Point mutations in a minibinder against a Leptospira STAS domain-containing protein

A surface that mixes nonpolar side chains, charged groups and loop backbone poses a chemical problem: a binder must cover the nonpolar parts while compensating any polar group that it takes away from water. The site considered here, on a STAS domain-containing protein from Leptospira, is such a surface, and the binder has 84 residues. All structures and effects on binding are a prediction model's presumably reasonable estimates, not measurements.

Target sequence: MQQLQESTIYPDKNSFRIEFRRNICSVETEEIQEILSQIREIRPDNVILDMTPVVAIPLMVLNRILKLISELKKDQIQVSEVKLSEGLQLVFSKLKINLG

Starting binder sequence: NKKEITKRKEAMYELEYEIHKEVLEKMPDSDNAFEAFAQFYKWLKNLLKDDDSPKLRKILKKMLKFVKEKHPDRLDEFYEIVNQ

Folding the sequences together gives this model.
């Protein structure tokens, strides 16, 4: 378990879990790059993205999250679950975002 | 380039305001929708501390007006969330 500025990561070769802790997610690009670097080093079987605590995410920050997922897909690392709060589910629905 | 990038960011903030407003209009009793609206206001207000923007000030005014007009009974709660 490692606490970053906005997230807690649980490195594991089987299931690498990322939990965003803040009610409003304001994660910066540098933190996303750190997470991506650790995932690339470990190459876990799958990644779990837990955004359940998050009630709000500025669209710029959402783009950083979507880019993280896109980079993992490009690296052939499976994102097996993306957990969303009810509020974020509504936002994703309005934006026509389908994470799978 | 810098001015064009700034305009794109402001347009995204305007879009996000409209999305949060629409969600709260469709779910007026949702505590999560109300908190999301308030948290977005707080986030924008903090951006003004570092980068003054007339557009962001206008968005903040619209958001506060929305709460005063549509959720006057939760205005004290709104301020509590924003001032955390």
């Amino acid at each position: 378990m490692q606490q970053l500025q906005e997230s807690t990561i649980y490195p594991d070769k089987n299931s690498f879990r990322i939990e965003f802790r803040r009610n409003i997610c304001s994660v910066e690009t540098e933190e996303i790059q750190e997470i991506l670097s650790q995932i690339r080093e470990i190459r876990p079987d799958n990644v779990i993205l837990d955004m359940t605590p998050v009630v709000a995410i500025p669209l710029m920050v959402l783009n950083r999250i979507l880019k993280l997922i896109s980079e993992l897909k490009k690296d052939q690392i499976q994102v097996s679950e993306v957990k969303l709060s009810e509020g974020l589910q509504l936002v994703f629905s309005k934006l026509k975002i389908n994470l799978g | 380039n810098k001015k064009e990038i700034t305009k794109r960011k402001e347009a995204m903030y305007e879009l996000e305001y409209e999305i949060h407003k629409e969600v709260l209009e469709k779910m007026p009793d949702s505590d999560n929708a109300f908190e999301a609206f308030a948290q977005f206001y707080k986030w924008l207000k903090n951006l003004l501390k570092d980068d003054d923007s007339p557009k962001l000030r206008k968005i903040l005014k619209k958001m506060l007006k929305f709460v005063k007009e549509k959720h006057p009974d939760r205005l004290d709660e709104f301020y509590e969330i924003v001032n955390q």

The target's loops contribute R22 to C25, P53 and V55 to P58 to the site. Its helices contribute nonpolar residues such as L59, M60, L90, V91 and L95, along with the charged E86 and K94. Each trial makes a mutation in the template, meaning the best binder so far, and is judged against it. The first template is the starting design, which cannot be placed on the target with confidence.

Trial 1. In terms of predicted binding, E22L, in the binder's first helix, is neither a gain nor a loss. Leucine replaces a negative charge with a nonpolar side chain, but neither form has a reliable placement, so the result says little about what this position needs. The template is unchanged.

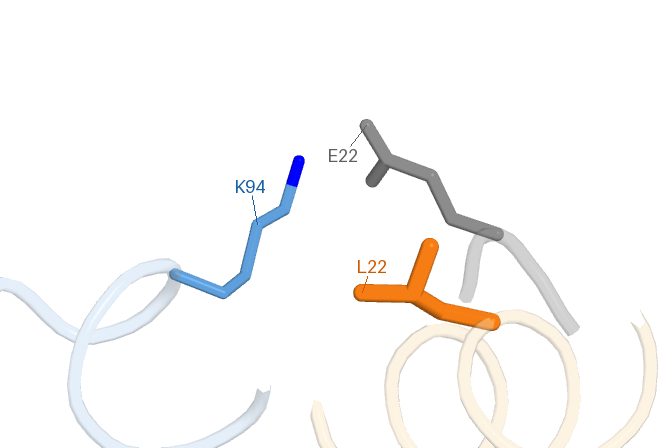
E22L is shown with the old side chain in gray, the new one in orange and target K94 in blue. Here and below, any dashes link polar atoms that lie close in one sampled model; the discussion ignores those that don't recur across predictions.

Trial 2. With K9L, also in the first helix, computed binding is essentially unaffected. Exchanging a positive charge for leucine leaves the binder's placement uncertain, and there are no dependable contacts to compare. The template keeps K9.

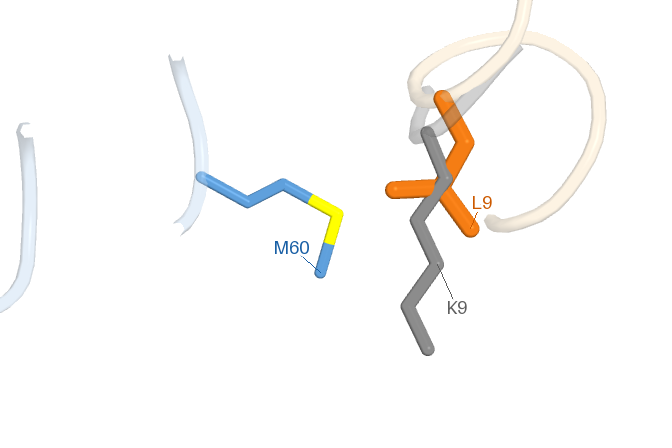
K9L is shown beside target M60.

Trial 3. Applied to the first helix, H20Y is predicted to be beneficial for binding. The binder now adopts a defined pose, in which Y20 lies against target A56 and V91 and forms a hydrogen bond to the backbone of target I57. Tyrosine reaches farther than histidine, and its ring and polar tip plausibly suit a spot where nonpolar side chains adjoin loop backbone. H20Y enters the template.

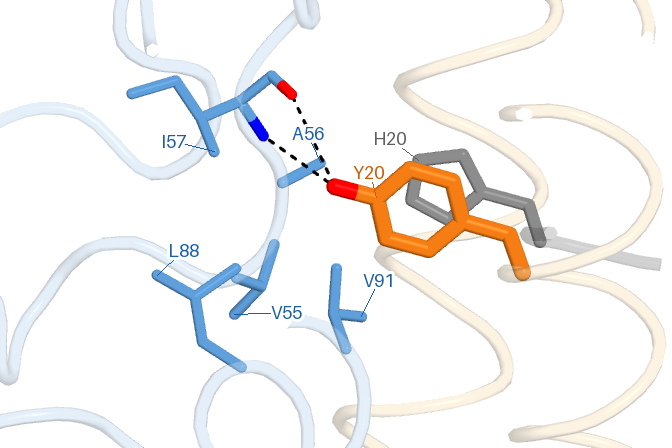
H20Y is shown among target V55, A56, I57, L88 and V91.

Trial 4. Predicted affinity for the W43F variant, altered in the second helix, goes down. Binder W43 rests against target I24 and P58, whereas with phenylalanine the complex loses its defined arrangement. The smaller rigid ring may be unable either to span these loops or to adapt to another contact. W43 is retained.

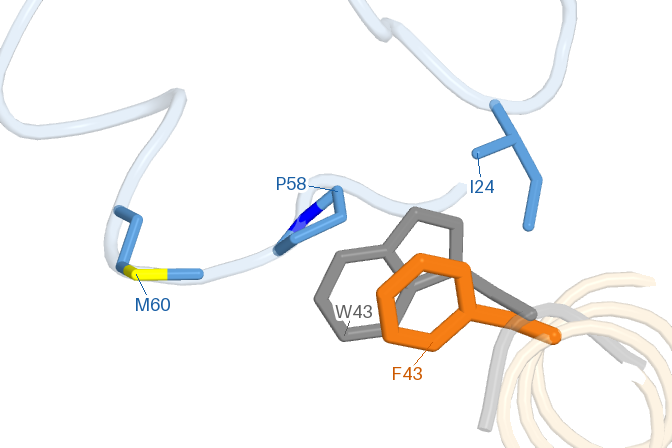
W43F is shown with target I24, P58 and M60.

Trial 5. If E16L is made in the first helix, the binder is expected to bind far worse. Binder E16 contacts target P58 and L59 and accepts a hydrogen bond from the L59 backbone. A leucine side chain cannot make that bond, which probably explains why the variant has no reliable pose despite the nonpolar neighbors on offer. The mutation is discarded.

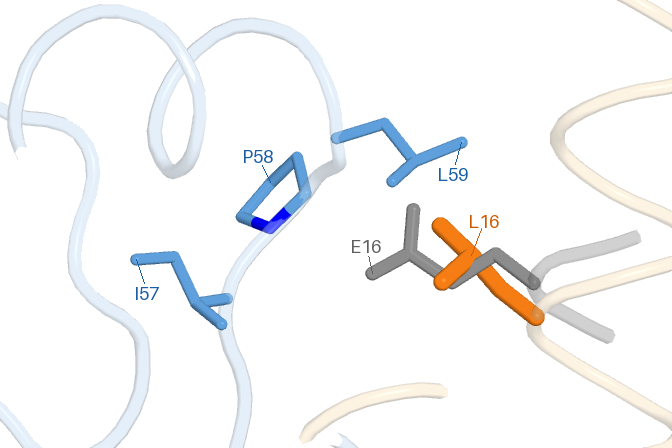
E16L is shown next to target I57, P58 and L59.

Trial 6. The Q39Y form of the binder is predicted to grip the target more tightly. In the second helix, Q39 only grazes target I24, while Y39 lies against both N23 and I24 and forms a hydrogen bond with N23. The ring appears to give this helix a broader footing on a partly polar loop. Q39Y joins H20Y in the template.

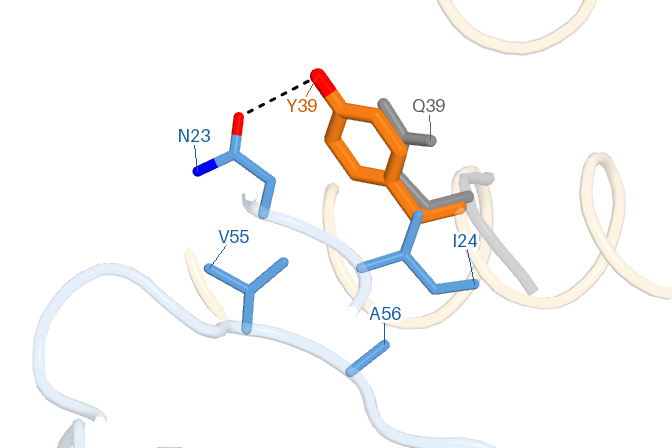
Q39Y is shown with target N23, I24, V55 and A56.

Trial 7. In terms of modelled binding, E16D is a large improvement over the template. Binder D16 preserves the contacts with target P58 and L59, including the backbone hydrogen bond. Elsewhere, binder I19 gains contact with target L59 and binder F40 with target P58, while binder M27 leaves target E86. Aspartate is shorter by a methylene group, so it may draw the surfaces together while keeping the acceptor that leucine lacks. E16D is carried forward.

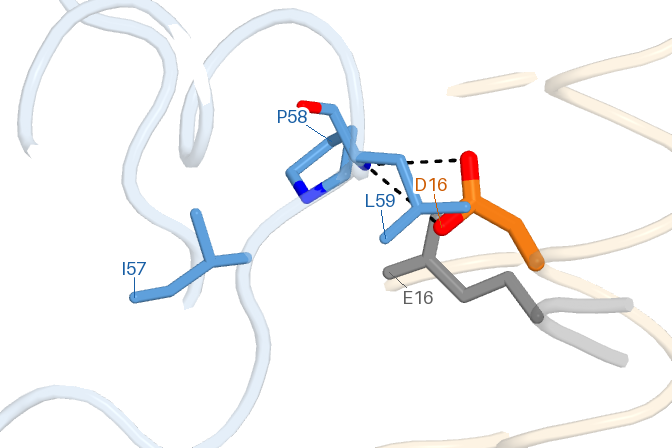
E16D is shown next to target I57, P58 and L59.

Trial 8. With M12F, in the first helix, predicted binding stays about the same. Either side chain covers target L59 and M60, suggesting that this patch accepts more than one nonpolar shape. Binder Y39 trades target I24 for V55, and binder Y13 and N32 lose touch with target M60 and V55, respectively. The template keeps M12.

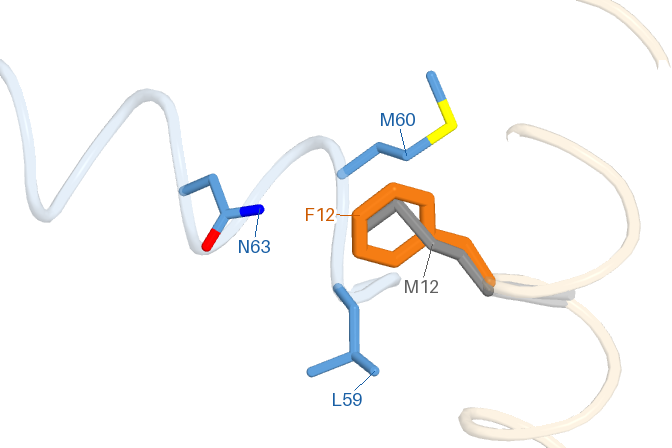
M12F is shown with target L59, M60 and N63.

Trial 9. Applied to this template, E22K is predicted to be detrimental to binding. Binder E22 forms a salt bridge with target K94. The substituted lysine still touches K94 but puts like charges together, a likely cause of the decline, and binder Y39 also loses target I24. Removing the charge in trial 1 presumably costs nothing because that template has no settled pose to support a salt bridge. E22 stays.

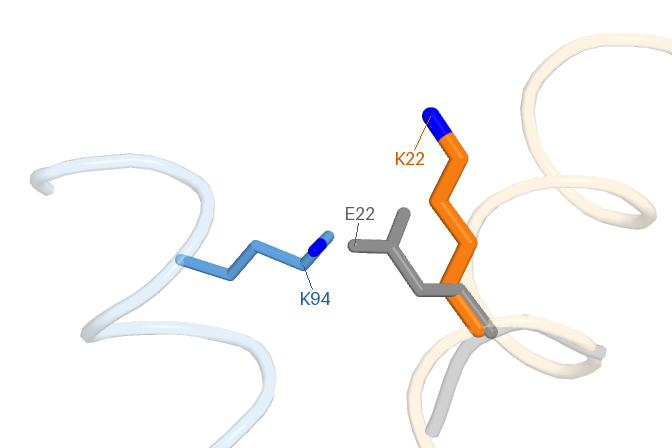
E22K is shown beside target K94.

Trial 10. Predicted affinity for the E35L variant goes down. At this position in the second helix, glutamate and leucine both merely brush target V55, so the contacts do not explain the loss. Leucine may simply remove a useful charge without burying much surface in return. The mutation is not kept.

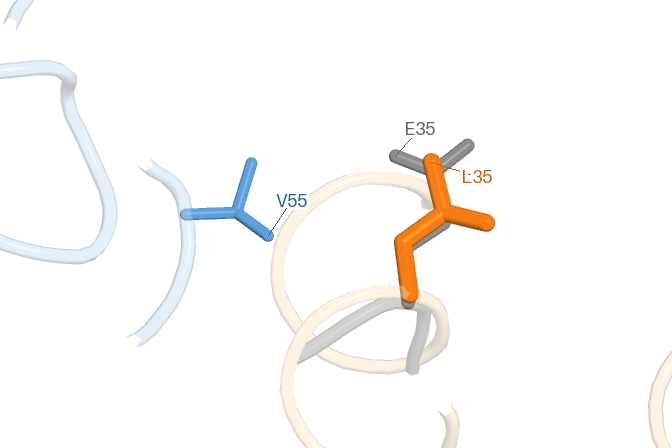
E35L is shown beside target V55.

Trial 11. If W43M is made, the binder is expected to bind better. Binder M43 meets target C25 in place of the I24 and P58 touched by tryptophan, and the pose shifts. Binder Y20 exchanges target V91 for I57 and P58, binder K26 takes over from V23 against target L90, and binder Y13 leaves target M60. Flexible methionine may permit a fit that neither tryptophan nor phenylalanine allows, since smaller size alone does not help in trial 4. W43M enters the template.

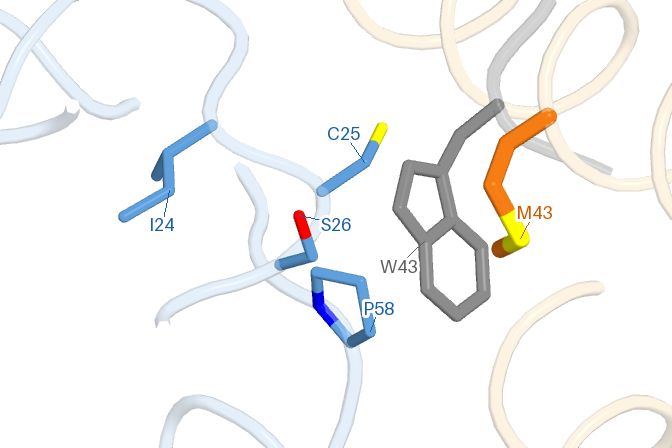
W43M is shown with target I24, C25, S26 and P58.

Trial 12. The V23I form of the binder is modelled as gripping the target far less tightly. In the first helix, V23 makes only glancing contact with target V55, G87 and V91, whereas I23 sits against L90 and V91. Binder Y13 regains target M60, but binder N32 loses target R22. The added bulk may act as a wedge, improving local contact at the expense of the wider fit. V23 is retained.

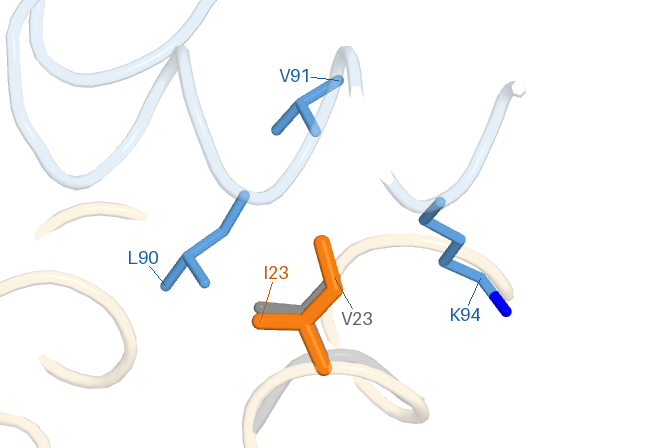
V23I is shown with target L90, V91 and K94, with the old binder superimposed on the new pose.

Trial 13. In terms of computed binding, M27F, in the loop after the first helix, is a step backward. Binder F27 keeps methionine's contact with target E86 and adds G87, but binder K9 separates from target M60 and binder N32 from target R22. Accommodating the rigid ring possibly disturbs other parts of the interface. The template keeps M27.

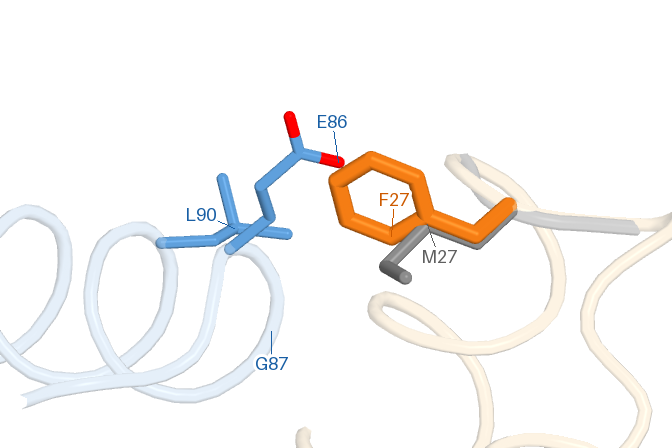
M27F is shown with target E86, G87 and L90.

Trial 14. With D52P, in a binder loop, predicted binding suffers greatly. Neither residue makes lasting contact with the target, so the effect is presumably indirect, perhaps because proline restricts the backbone and alters how the helices sit. Binder M43 replaces Y20 against target P58, while binder M27 and N32 lose target E86 and R22, respectively. D52 stays.

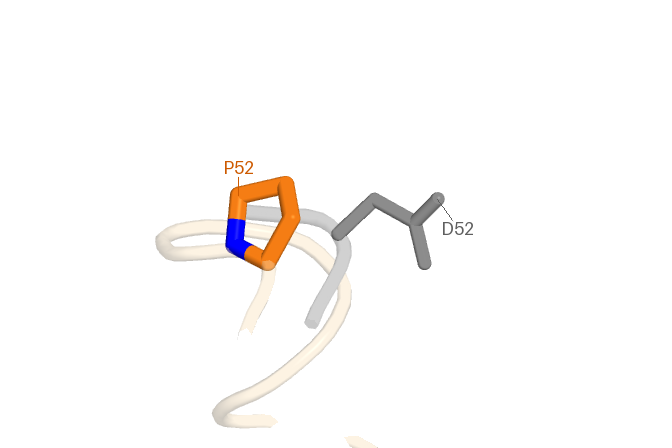
D52P is shown with no target residue near enough to be drawn.

Trial 15. Applied to this template, Y20F is predicted to be strongly detrimental to binding. The ring still meets target A56 and I57 but exchanges P58 for I24, and binder I19 loses target K94. Only the hydroxyl is removed, which, together with trial 3, suggests a need for a long aromatic side chain with a polar tip. The earlier hydrogen bond to target I57 is not evident in this template, however, so the hydroxyl's exact role is uncertain. Y20 is retained.

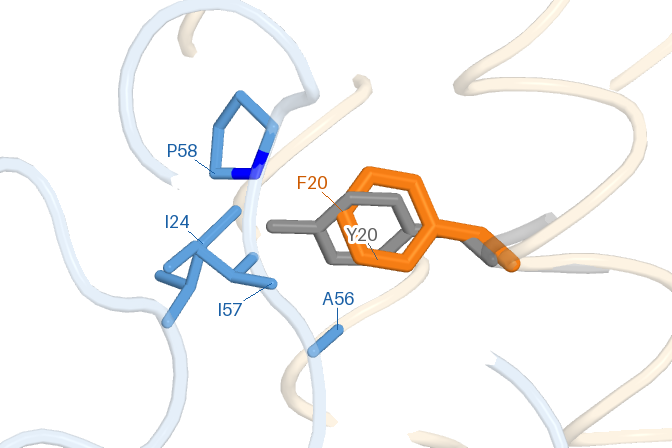
Y20F is shown among target I24, A56, I57 and P58.

Trial 16. Predicted affinity for the K9V variant falls sharply. Both side chains touch target M60, but the pose moves. Binder Y20 slips from target I57 and P58 to V91, binder V23 and M27 reach target L90, and binder N32 loses target R22. Short, β-branched valine may reach M60 only at a cost to the fit, or may weaken the helix. Leucine, neutral in trial 2, suits helices better, although that comparison lacks a defined pose. The mutation is discarded.

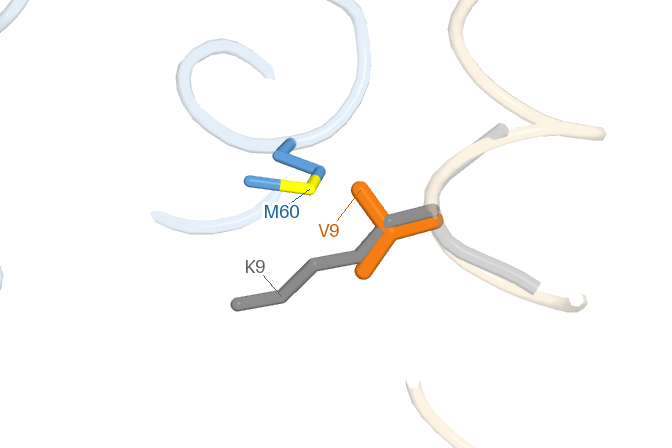
K9V is shown beside target M60.

The best design is the E16D/H20Y/Q39Y/W43M binder from trial 11. It is predicted to bind far better than the starting design, and its interface is modelled with confidence.

Final binder sequence: NKKEITKRKEAMYELDYEIYKEVLEKMPDSDNAFEAFAYFYKMLKNLLKDDDSPKLRKILKKMLKFVKEKHPDRLDEFYEIVNQ

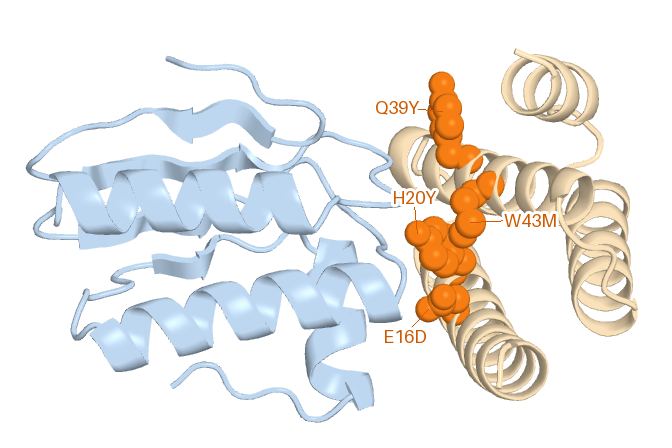
The final complex is shown with the target in pale blue, the binder in pale orange and the side chains that differ from the start as orange spheres.

The predictions favor a first helix that combines precisely placed polar groups with nonpolar cover. Binder position 16 does best with a short hydrogen bond acceptor, aspartate, facing the backbone of target L59, and position 20 with tyrosine against target A56, I57 and P58. Binder M12, L15 and I19 surround target L59, with phenylalanine tolerated at position 12, and I19 also reaches target V91, K94 and L95. An acidic residue is favored at binder position 22, opposite target K94. The long, flexible binder residues K9, K26 and M27 meet target M60, L90 and E86, respectively.

On the second helix, the predictions favor tyrosine at position 39 against target N23 and flexible methionine at position 43 against target C25. In the final model, binder N32 touches target R22 and V55 and forms a hydrogen bond to the P53 backbone, the backbone of binder A36 bonds to target N23, and binder E35 forms a salt bridge with target R22.

The predictions disfavor removing the binder's polar groups at positions 16, 20 and 35, or placing a positive charge at 22. They also disfavor extra bulk at 23, phenylalanine at 27 or 43, valine at 9 and proline at 52. Added nonpolar contact at a single position is no assurance of better predicted binding, because it can cost contacts elsewhere on this target.